# Shaping a minibinder against a probable nicotinate-nucleotide adenylyltransferase

Our target was a probable nicotinate-nucleotide adenylyltransferase from Gammaproteobacteria.

Target sequence: MSTTAGAPVALLGGTFDPVHYGHIRPAIELLEGLGLSELRLVPGRVPPHRPQPRLDAQTRTHLLHLAVANIPGLVVDERELQRAGPSYTSDTLQGLRRELGPERPLCFAMGSDAFRSLPHWHRWQTLAEQAHLVVTTRGGDSGEPLSPELAEWLAPRQVQSAQALRSTPAGRVLFHPVSRLEISATGVRRLMAQGRSARGLMPDPVWEAMADAGLYGYPQQ

Starting binder: MDKKKVEEVKKLFKKNFEELMKEMEEKGYFPDIGFRSEDDLRDIVEYFVEEFKELLPDVSLSEILAGIAEYFKDEYGGAFSSLVKYIEEKLN

Modelled complex:
Amino acid sequence: MSTTAGAPVALLGGTFDPVHYGHIRPAIELLEGLGLSELRLVPGRVPPHRPQPRLDAQTRTHLLHLAVANIPGLVVDERELQRAGPSYTSDTLQGLRRELGPERPLCFAMGSDAFRSLPHWHRWQTLAEQAHLVVTTRGGDSGEPLSPELAEWLAPRQVQSAQALRSTPAGRVLFHPVSRLEISATGVRRLMAQGRSARGLMPDPVWEAMADAGLYGYPQQ
Amino acid sequence: MDKKKVEEVKKLFKKNFEELMKEMEEKGYFPDIGFRSEDDLRDIVEYFVEEFKELLPDVSLSEILAGIAEYFKDEYGGAFSSLVKYIEEKLN
Repeated sequence: MSTTAGAPVALLGGTFDPVHYGHIRPAIELLEGLGLSELRLVPGRVPPHRPQPRLDAQTRTHLLHLAVANIPGLVVDERELQRAGPSYTSDTLQGLRRELGPERPLCFAMGSDAFRSLPHWHRWQTLAEQAHLVVTTRGGDSGEPLSPELAEWLAPRQVQSAQALRSTPAGRVLFHPVSRLEISATGVRRLMAQGRSARGLMPDPVWEAMADAGLYGYPQQ
Repeated sequence: MDKKKVEEVKKLFKKNFEELMKEMEEKGYFPDIGFRSEDDLRDIVEYFVEEFKELLPDVSLSEILAGIAEYFKDEYGGAFSSLVKYIEEKLN
């Protein structure tokens, strides 16, 4: 077994209701493109007033395990579901930092909209203290200008290659293009509620488990 | 497209969405909306689209989508451009 000691670890959060290739394809591309030892899919809790996930946490997690079972380097990290009360990303990163030690590079994956919205978040300027930020972008698309405040914060932190993430445990920002599939959890749920197959939108074991259990209103045999 | 109805939707979405964001911040979920998958924010928008279809039966889907898109454009400028594109192109 080859060792990747010191190779970065990344995490990618979401509700995963359900998991689909829109989550998995970019995760694989990050795993490969950043040279990660692993990428952790981190299922989260549902905030109040948001529609509850149609699947309970145990079922969402089971489907995640099925999804990654045959994809080396992708794993499920259930820590957010195991905590009582509110689950801050900072607590997740802190726990993972303790597990990995102070020197292992740790990456937090986020979408472009999320990154661009950072100045609206409470204490957003401290976000890179716990991890590198990897901002997933559509390939080649130009973005609108960043706000001046965000641009100033970004300038000393931005790097141009994944190699730059390996030299420090945290503090850098990398923009990394990933494939975007036109697949959404809502689209999957809608298909299944209509009695239509979502096969091909997620790995076969995930589809088969959902269909067999009649999830999202899919007709059972 | 009725501009009054679009403005009504925008104001209603602003109130409800910002109440949700405030509650999320108070309960410790606030940073997570930016760190979760693109599905999560899209799901929140789609939840409000469905809720407003029921609450505002005289307002068309196009007017609901326009009001929500205008909220993000006005309050966040270009920060949510991918979301706005999704609202305008994929949900219609």

Every structure and binding outcome here was predicted, and nothing was measured.

## Around the target's Thr15, His20 and Arg116

We began with Asp40Lys in the binder, replacing an aspartate that hydrogen-bonded to the side chain and backbone of target Thr15. The predicted binding verdict: much worse. Lysine bonded to target His49 instead, suggesting that the Thr15 site needed a hydrogen-bond acceptor.

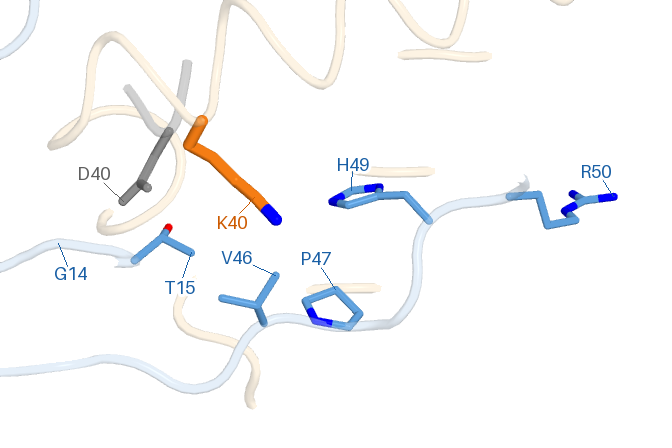
Asp40Lys near target Thr15 and His49, with the old side chain gray, the new one orange and target residues blue. The close-ups each come from a single predicted structure, whose polar contacts are dashed; the text counts only contacts that most of the models share.

Round two combined Lys27Leu, Gly28Tyr and Asp40Trp. Binder Lys27 and Gly28 only grazed the target around Pro86, while Asp40 held Thr15. With these substitutions, the binder ranked far below the incumbent in predicted binding. The pose shifted, and Tyr28 met target Arg45, Pro47 and Pro86. Trp40 rested on Thr15 without hydrogen bonds, a plausible cost.

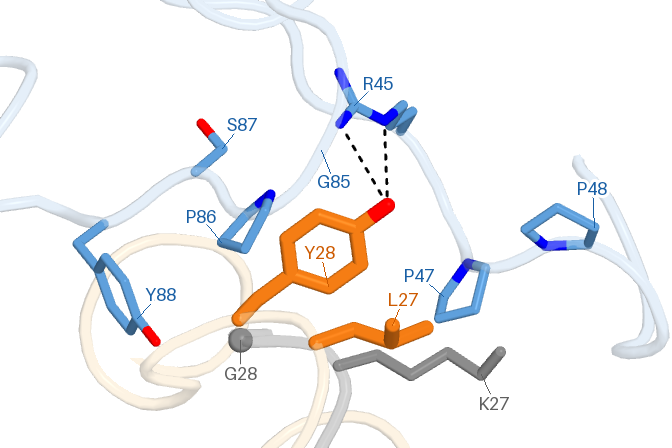
Gly28Tyr and Lys27Leu near target Arg45, Pro47 and Pro86.

Next came Tyr29Arg, Asp39Lys and Ala79Val. Binder Tyr29 lay against target Pro47 and Pro48, Asp39 hydrogen-bonded to His20, His23 and the Ala185 backbone, and Ala79 touched Arg116 and Ser117. For this binder, the trio was predicted to hinder binding severely. No reliable pose emerged, so the charge reversal beside the histidines was only a suspect.

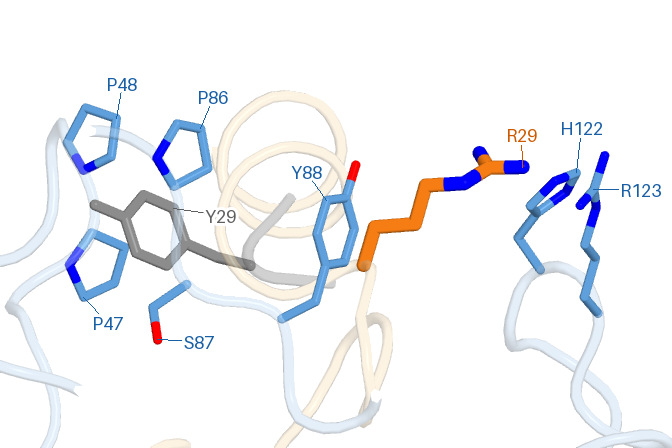
Tyr29Arg, laid onto the earlier design's pose, near target Pro47 and Pro48.

Round four brought Glu38Ala, Glu46Val and Ala79Phe. The binder's glutamates formed salt bridges with target Arg180 and Arg190, respectively, and Ala79 sat against Arg116 and Ser117. Afterward, the binder was expected to bind far more loosely. It could not be placed confidently, perhaps because of lost charge pairing or added bulk.

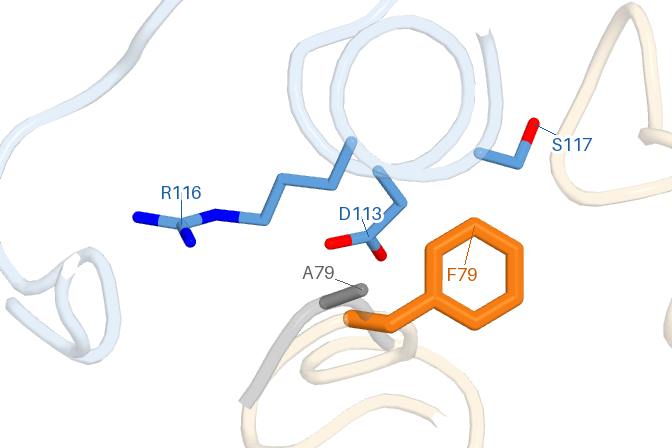
Ala79Phe near target Asp113, Arg116 and Ser117.

## Around the target's Trp121 and Arg50

Still on the starting design, round five made Lys27Glu, Phe30Asp and Ser82Asp. Binder Lys27 brushed target Pro48 and Pro86, Phe30 leaned on Trp121, and the Ser82 backbone bonded to Asp113. The predicted verdict: improved, and all three were carried forward.

Binder Asp30 now met target Ser87 and Tyr88 and hydrogen-bonded to Thr89, while binder Asp32 moved against Trp121. Asp82 paired with target Arg116, despite acidic neighbors. Either new polar contact might have helped.

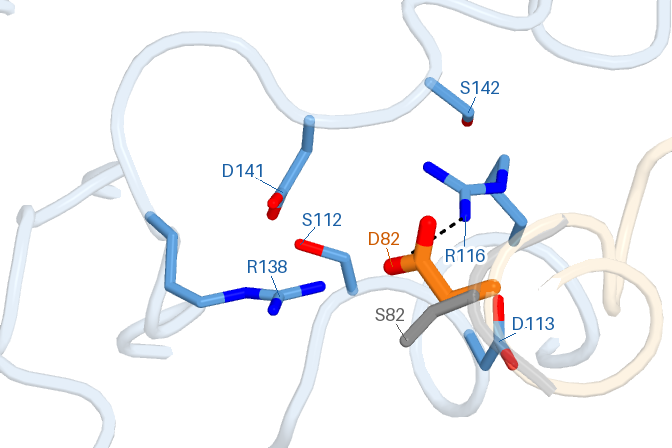
Ser82Asp near target Asp113, Arg116 and Asp141.

Round six tried Asp32Phe alone, where the aspartate touched target Trp121 and bonded to the His122 backbone. With it, the binder ranked alongside the incumbent in predicted binding, and it was not kept. The ring lay against target His120 and Trp121, perhaps trading a hydrogen bond for packing of similar worth.

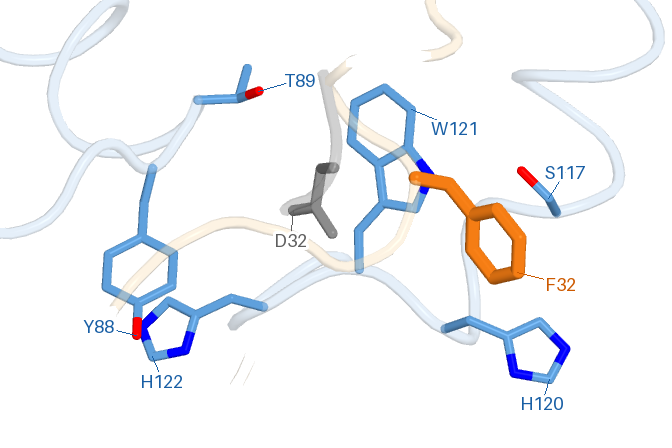
Asp32Phe near target His120, Trp121 and His122.

What about Leu20Met, at a binder position then lacking steady target contact? It was predicted to be binding-neutral, and the incumbent stayed. Methionine reached target His49 and Arg50, but that extra contact apparently added little.

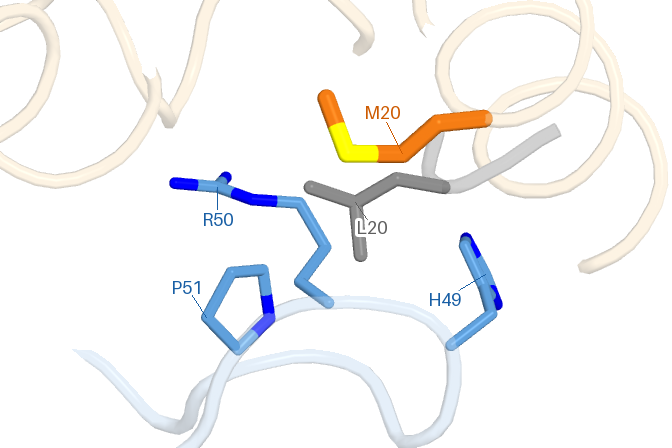
Leu20Met near target His49, Arg50 and Pro51.

Round eight combined Ile33Gln, Asp39Met and Asp43Ile. Binder Ile33 scarcely reached the target, Asp39 held its His20 and His23, and Asp43 bonded to Thr186 and paired with Arg54 and Arg189. After these substitutions, modelled binding was far looser. There was no trustworthy pose, though removing carboxylates from such polar surroundings seemed a likely cause.

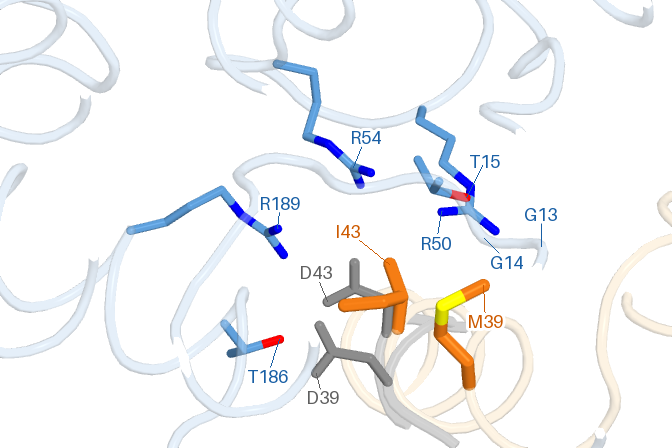
Asp39Met and Asp43Ile, laid onto the earlier design's pose, near target Arg54, Thr186 and Arg189.

Asp32Phe returned in round nine with Ile33Leu and Gly34Glu. Binder Asp32 still contacted target Trp121 and His122, Ile33 grazed Gly44 and Glu80, and Gly34 had no consistent partner. The computed verdict: improved, giving us a new incumbent.

This time Phe32 nestled against target Thr89, Phe108 and Trp121, and Glu34 formed a salt bridge with target Arg50. Remember that phenylalanine alone had made little difference. Its new neighbors may have helped it into a more hydrophobic site.

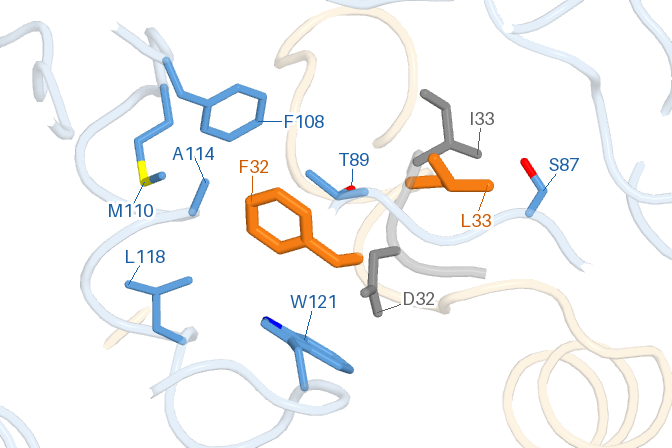
Asp32Phe and Ile33Leu near target Thr89, Phe108 and Trp121.

Round ten made Glu34Tyr, replacing the glutamate paired with target Arg50. With it, the binder ranked above the incumbent in predicted binding and took its place. Yet Tyr34 only skimmed target Arg50 and Pro51, and the salt bridge was gone. The contacts did not explain this gain.

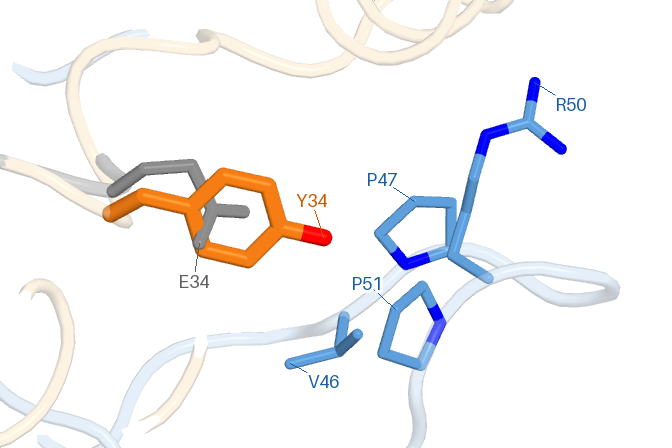
Glu34Tyr near target Arg50 and Pro51.

## The binder's acidic third helix

Round eleven brought Phe35Met, Glu38Asp and Asp39Glu. Binder Phe35 touched target Trp121, Glu38 paired with Arg138 and Arg180, and Asp39 bonded to His20, His23 and Ala185. For this binder, the set was predicted to hinder binding. Met35 and Glu39 kept those partners, but Asp38 lost its salt bridges. Shorter reach was a plausible reason, though never tested alone.

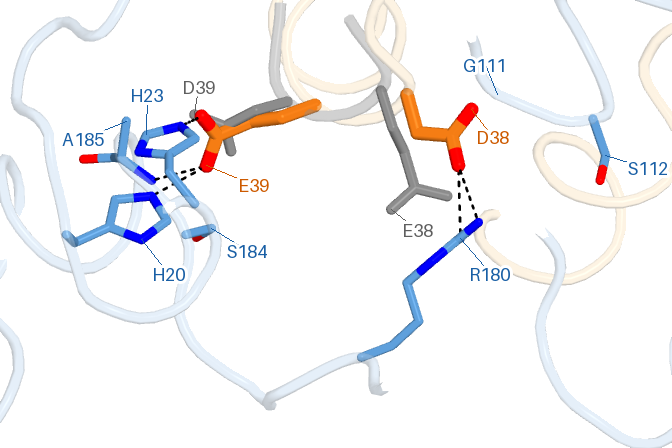
Asp39Glu and Glu38Asp near target His20, His23 and Arg180.

Then came Leu20Val, Asp40Glu and Tyr47Trp. Binder Leu20 brushed target Arg50 and Pro51, Asp40 engaged Gly14 and Thr15, and Tyr47 rested on Pro51. Afterward, the binder was expected to bind more loosely. Glu40 and Trp47 preserved their predecessors' contacts and Val20 met Arg50, while binder Ile44 slipped off Pro51. These small shifts offered no clear explanation.

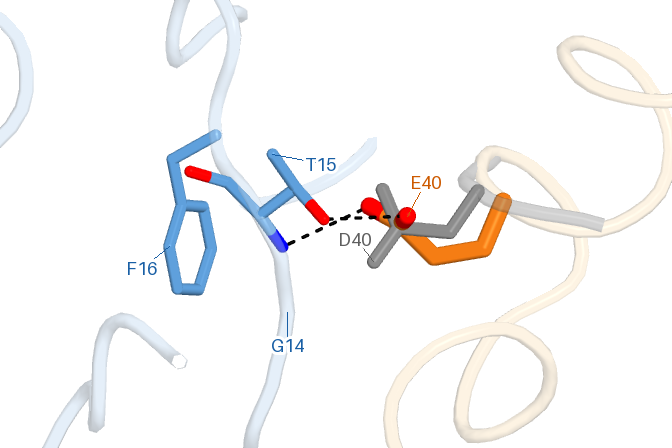
Asp40Glu near target Gly14, Thr15 and Phe16.

## Around the target's Phe108 and Ser87

Round thirteen made Phe32Asp, Arg36Met and Asp82Ser. By now binder Phe32 sat among target Phe108, Ala114, Leu118 and Trp121, Arg36 paired with Glu80, and Asp82 with Arg138. The predicted verdict: much worse. Of that hydrophobic cluster, Asp32 retained only Trp121, and the salt bridges disappeared. Any of these losses could have mattered.

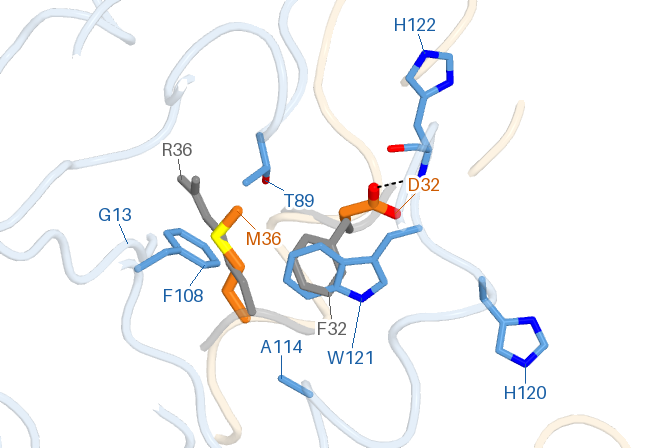
Arg36Met and Phe32Asp near target Gly13, Phe108 and Trp121.

Round fourteen combined Glu27Asp, Asp30Glu and Arg36Trp. Binder Glu27 grazed target Pro48, Asp30 bonded backbone to backbone with Ser87, and Arg36 touched Gly13 and Phe108 besides pairing with Glu80. With these substitutions, predicted binding fell far below the incumbent's. Asp27 bonded to target His49, and Glu30 to Thr89 instead of Ser87. Trp36 lay against target Leu12, Gly13 and Phe108, but packing perhaps could not replace arginine's charge.

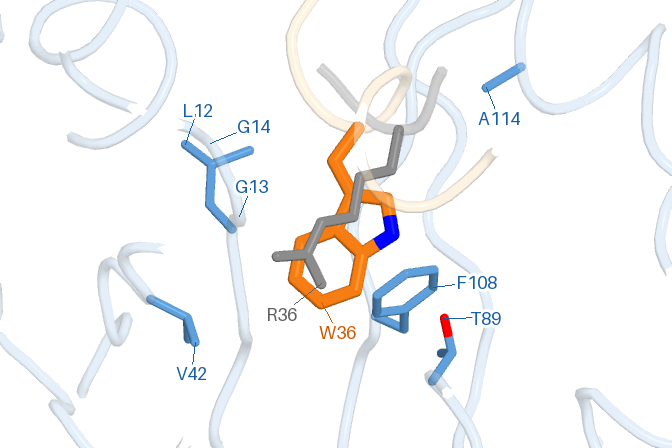
Arg36Trp near target Leu12, Gly13 and Phe108.

Round fifteen tried Asp30Asn, Phe32Met and Tyr47His. Binder Asp30 contacted target Ser87 and Tyr88, Phe32 occupied the hydrophobic cluster, and Tyr47 touched Pro51. The combination was predicted to hinder binding. His47 stayed on Pro51, but Met32 held only Trp121, and the backbone bonds from binder positions 28 and 30 to Ser87 vanished. A poorly filled site or a loosened loop could have been responsible.

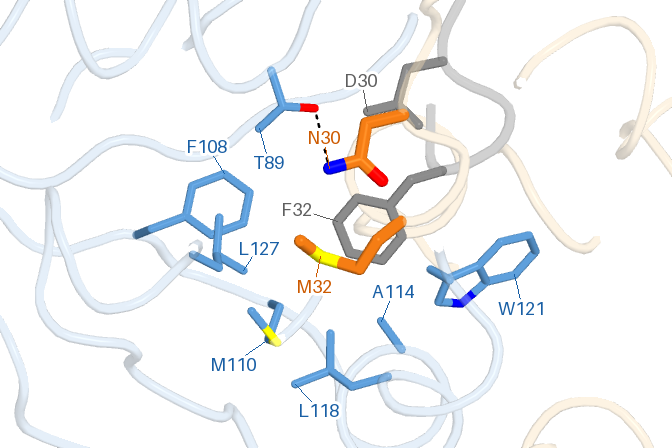
Phe32Met and Asp30Asn near target Thr89, Phe108, Leu118 and Trp121.

## The whole interface

The best design came from round ten, and its predicted binding was far better than the start's, with a confidently modelled interface. It carried Lys27Glu, Phe30Asp, Asp32Phe, Ile33Leu, Gly34Tyr and Ser82Asp.

Final binder: MDKKKVEEVKKLFKKNFEELMKEMEEEGYDPFLYFRSEDDLRDIVEYFVEEFKELLPDVSLSEILAGIAEYFKDEYGGAFSDLVKYIEEKLN

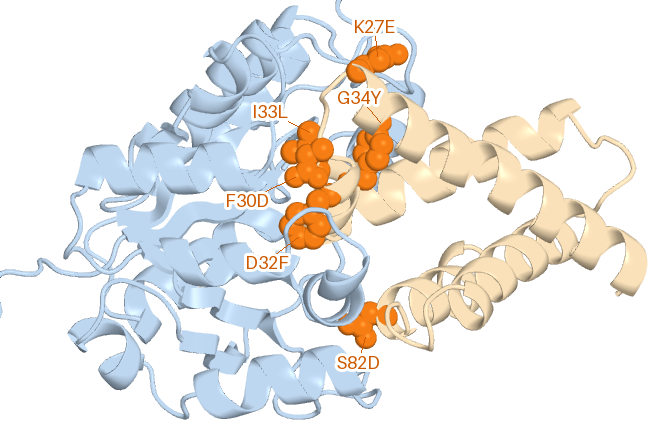
The final complex, with the target pale blue, the binder pale orange and side chains differing from the start as orange spheres.

So what did this target want? The predictions favored an acidic binder helix: Glu38 reaching target Arg138 and Arg180, Asp39 at His20 and His23, Asp40 at Thr15, and Asp43 and Glu46 facing Arg189 and Arg190. They also favored an aromatic ring at binder position 32 against target Phe108 and Trp121, accompanied by Leu33 and Tyr34. Binder Arg36 paired with target Glu80, the loop around Asp30 held Ser87, and the backbone around Asp82 held Asp113.

The predictions argued against lysine at binder position 40. Less certainly, since these substitutions came in groups, they also disfavored removing or resizing that helix's acids, neutralizing Arg36, or taking away Phe32's ring once it had settled into the hydrophobic cluster.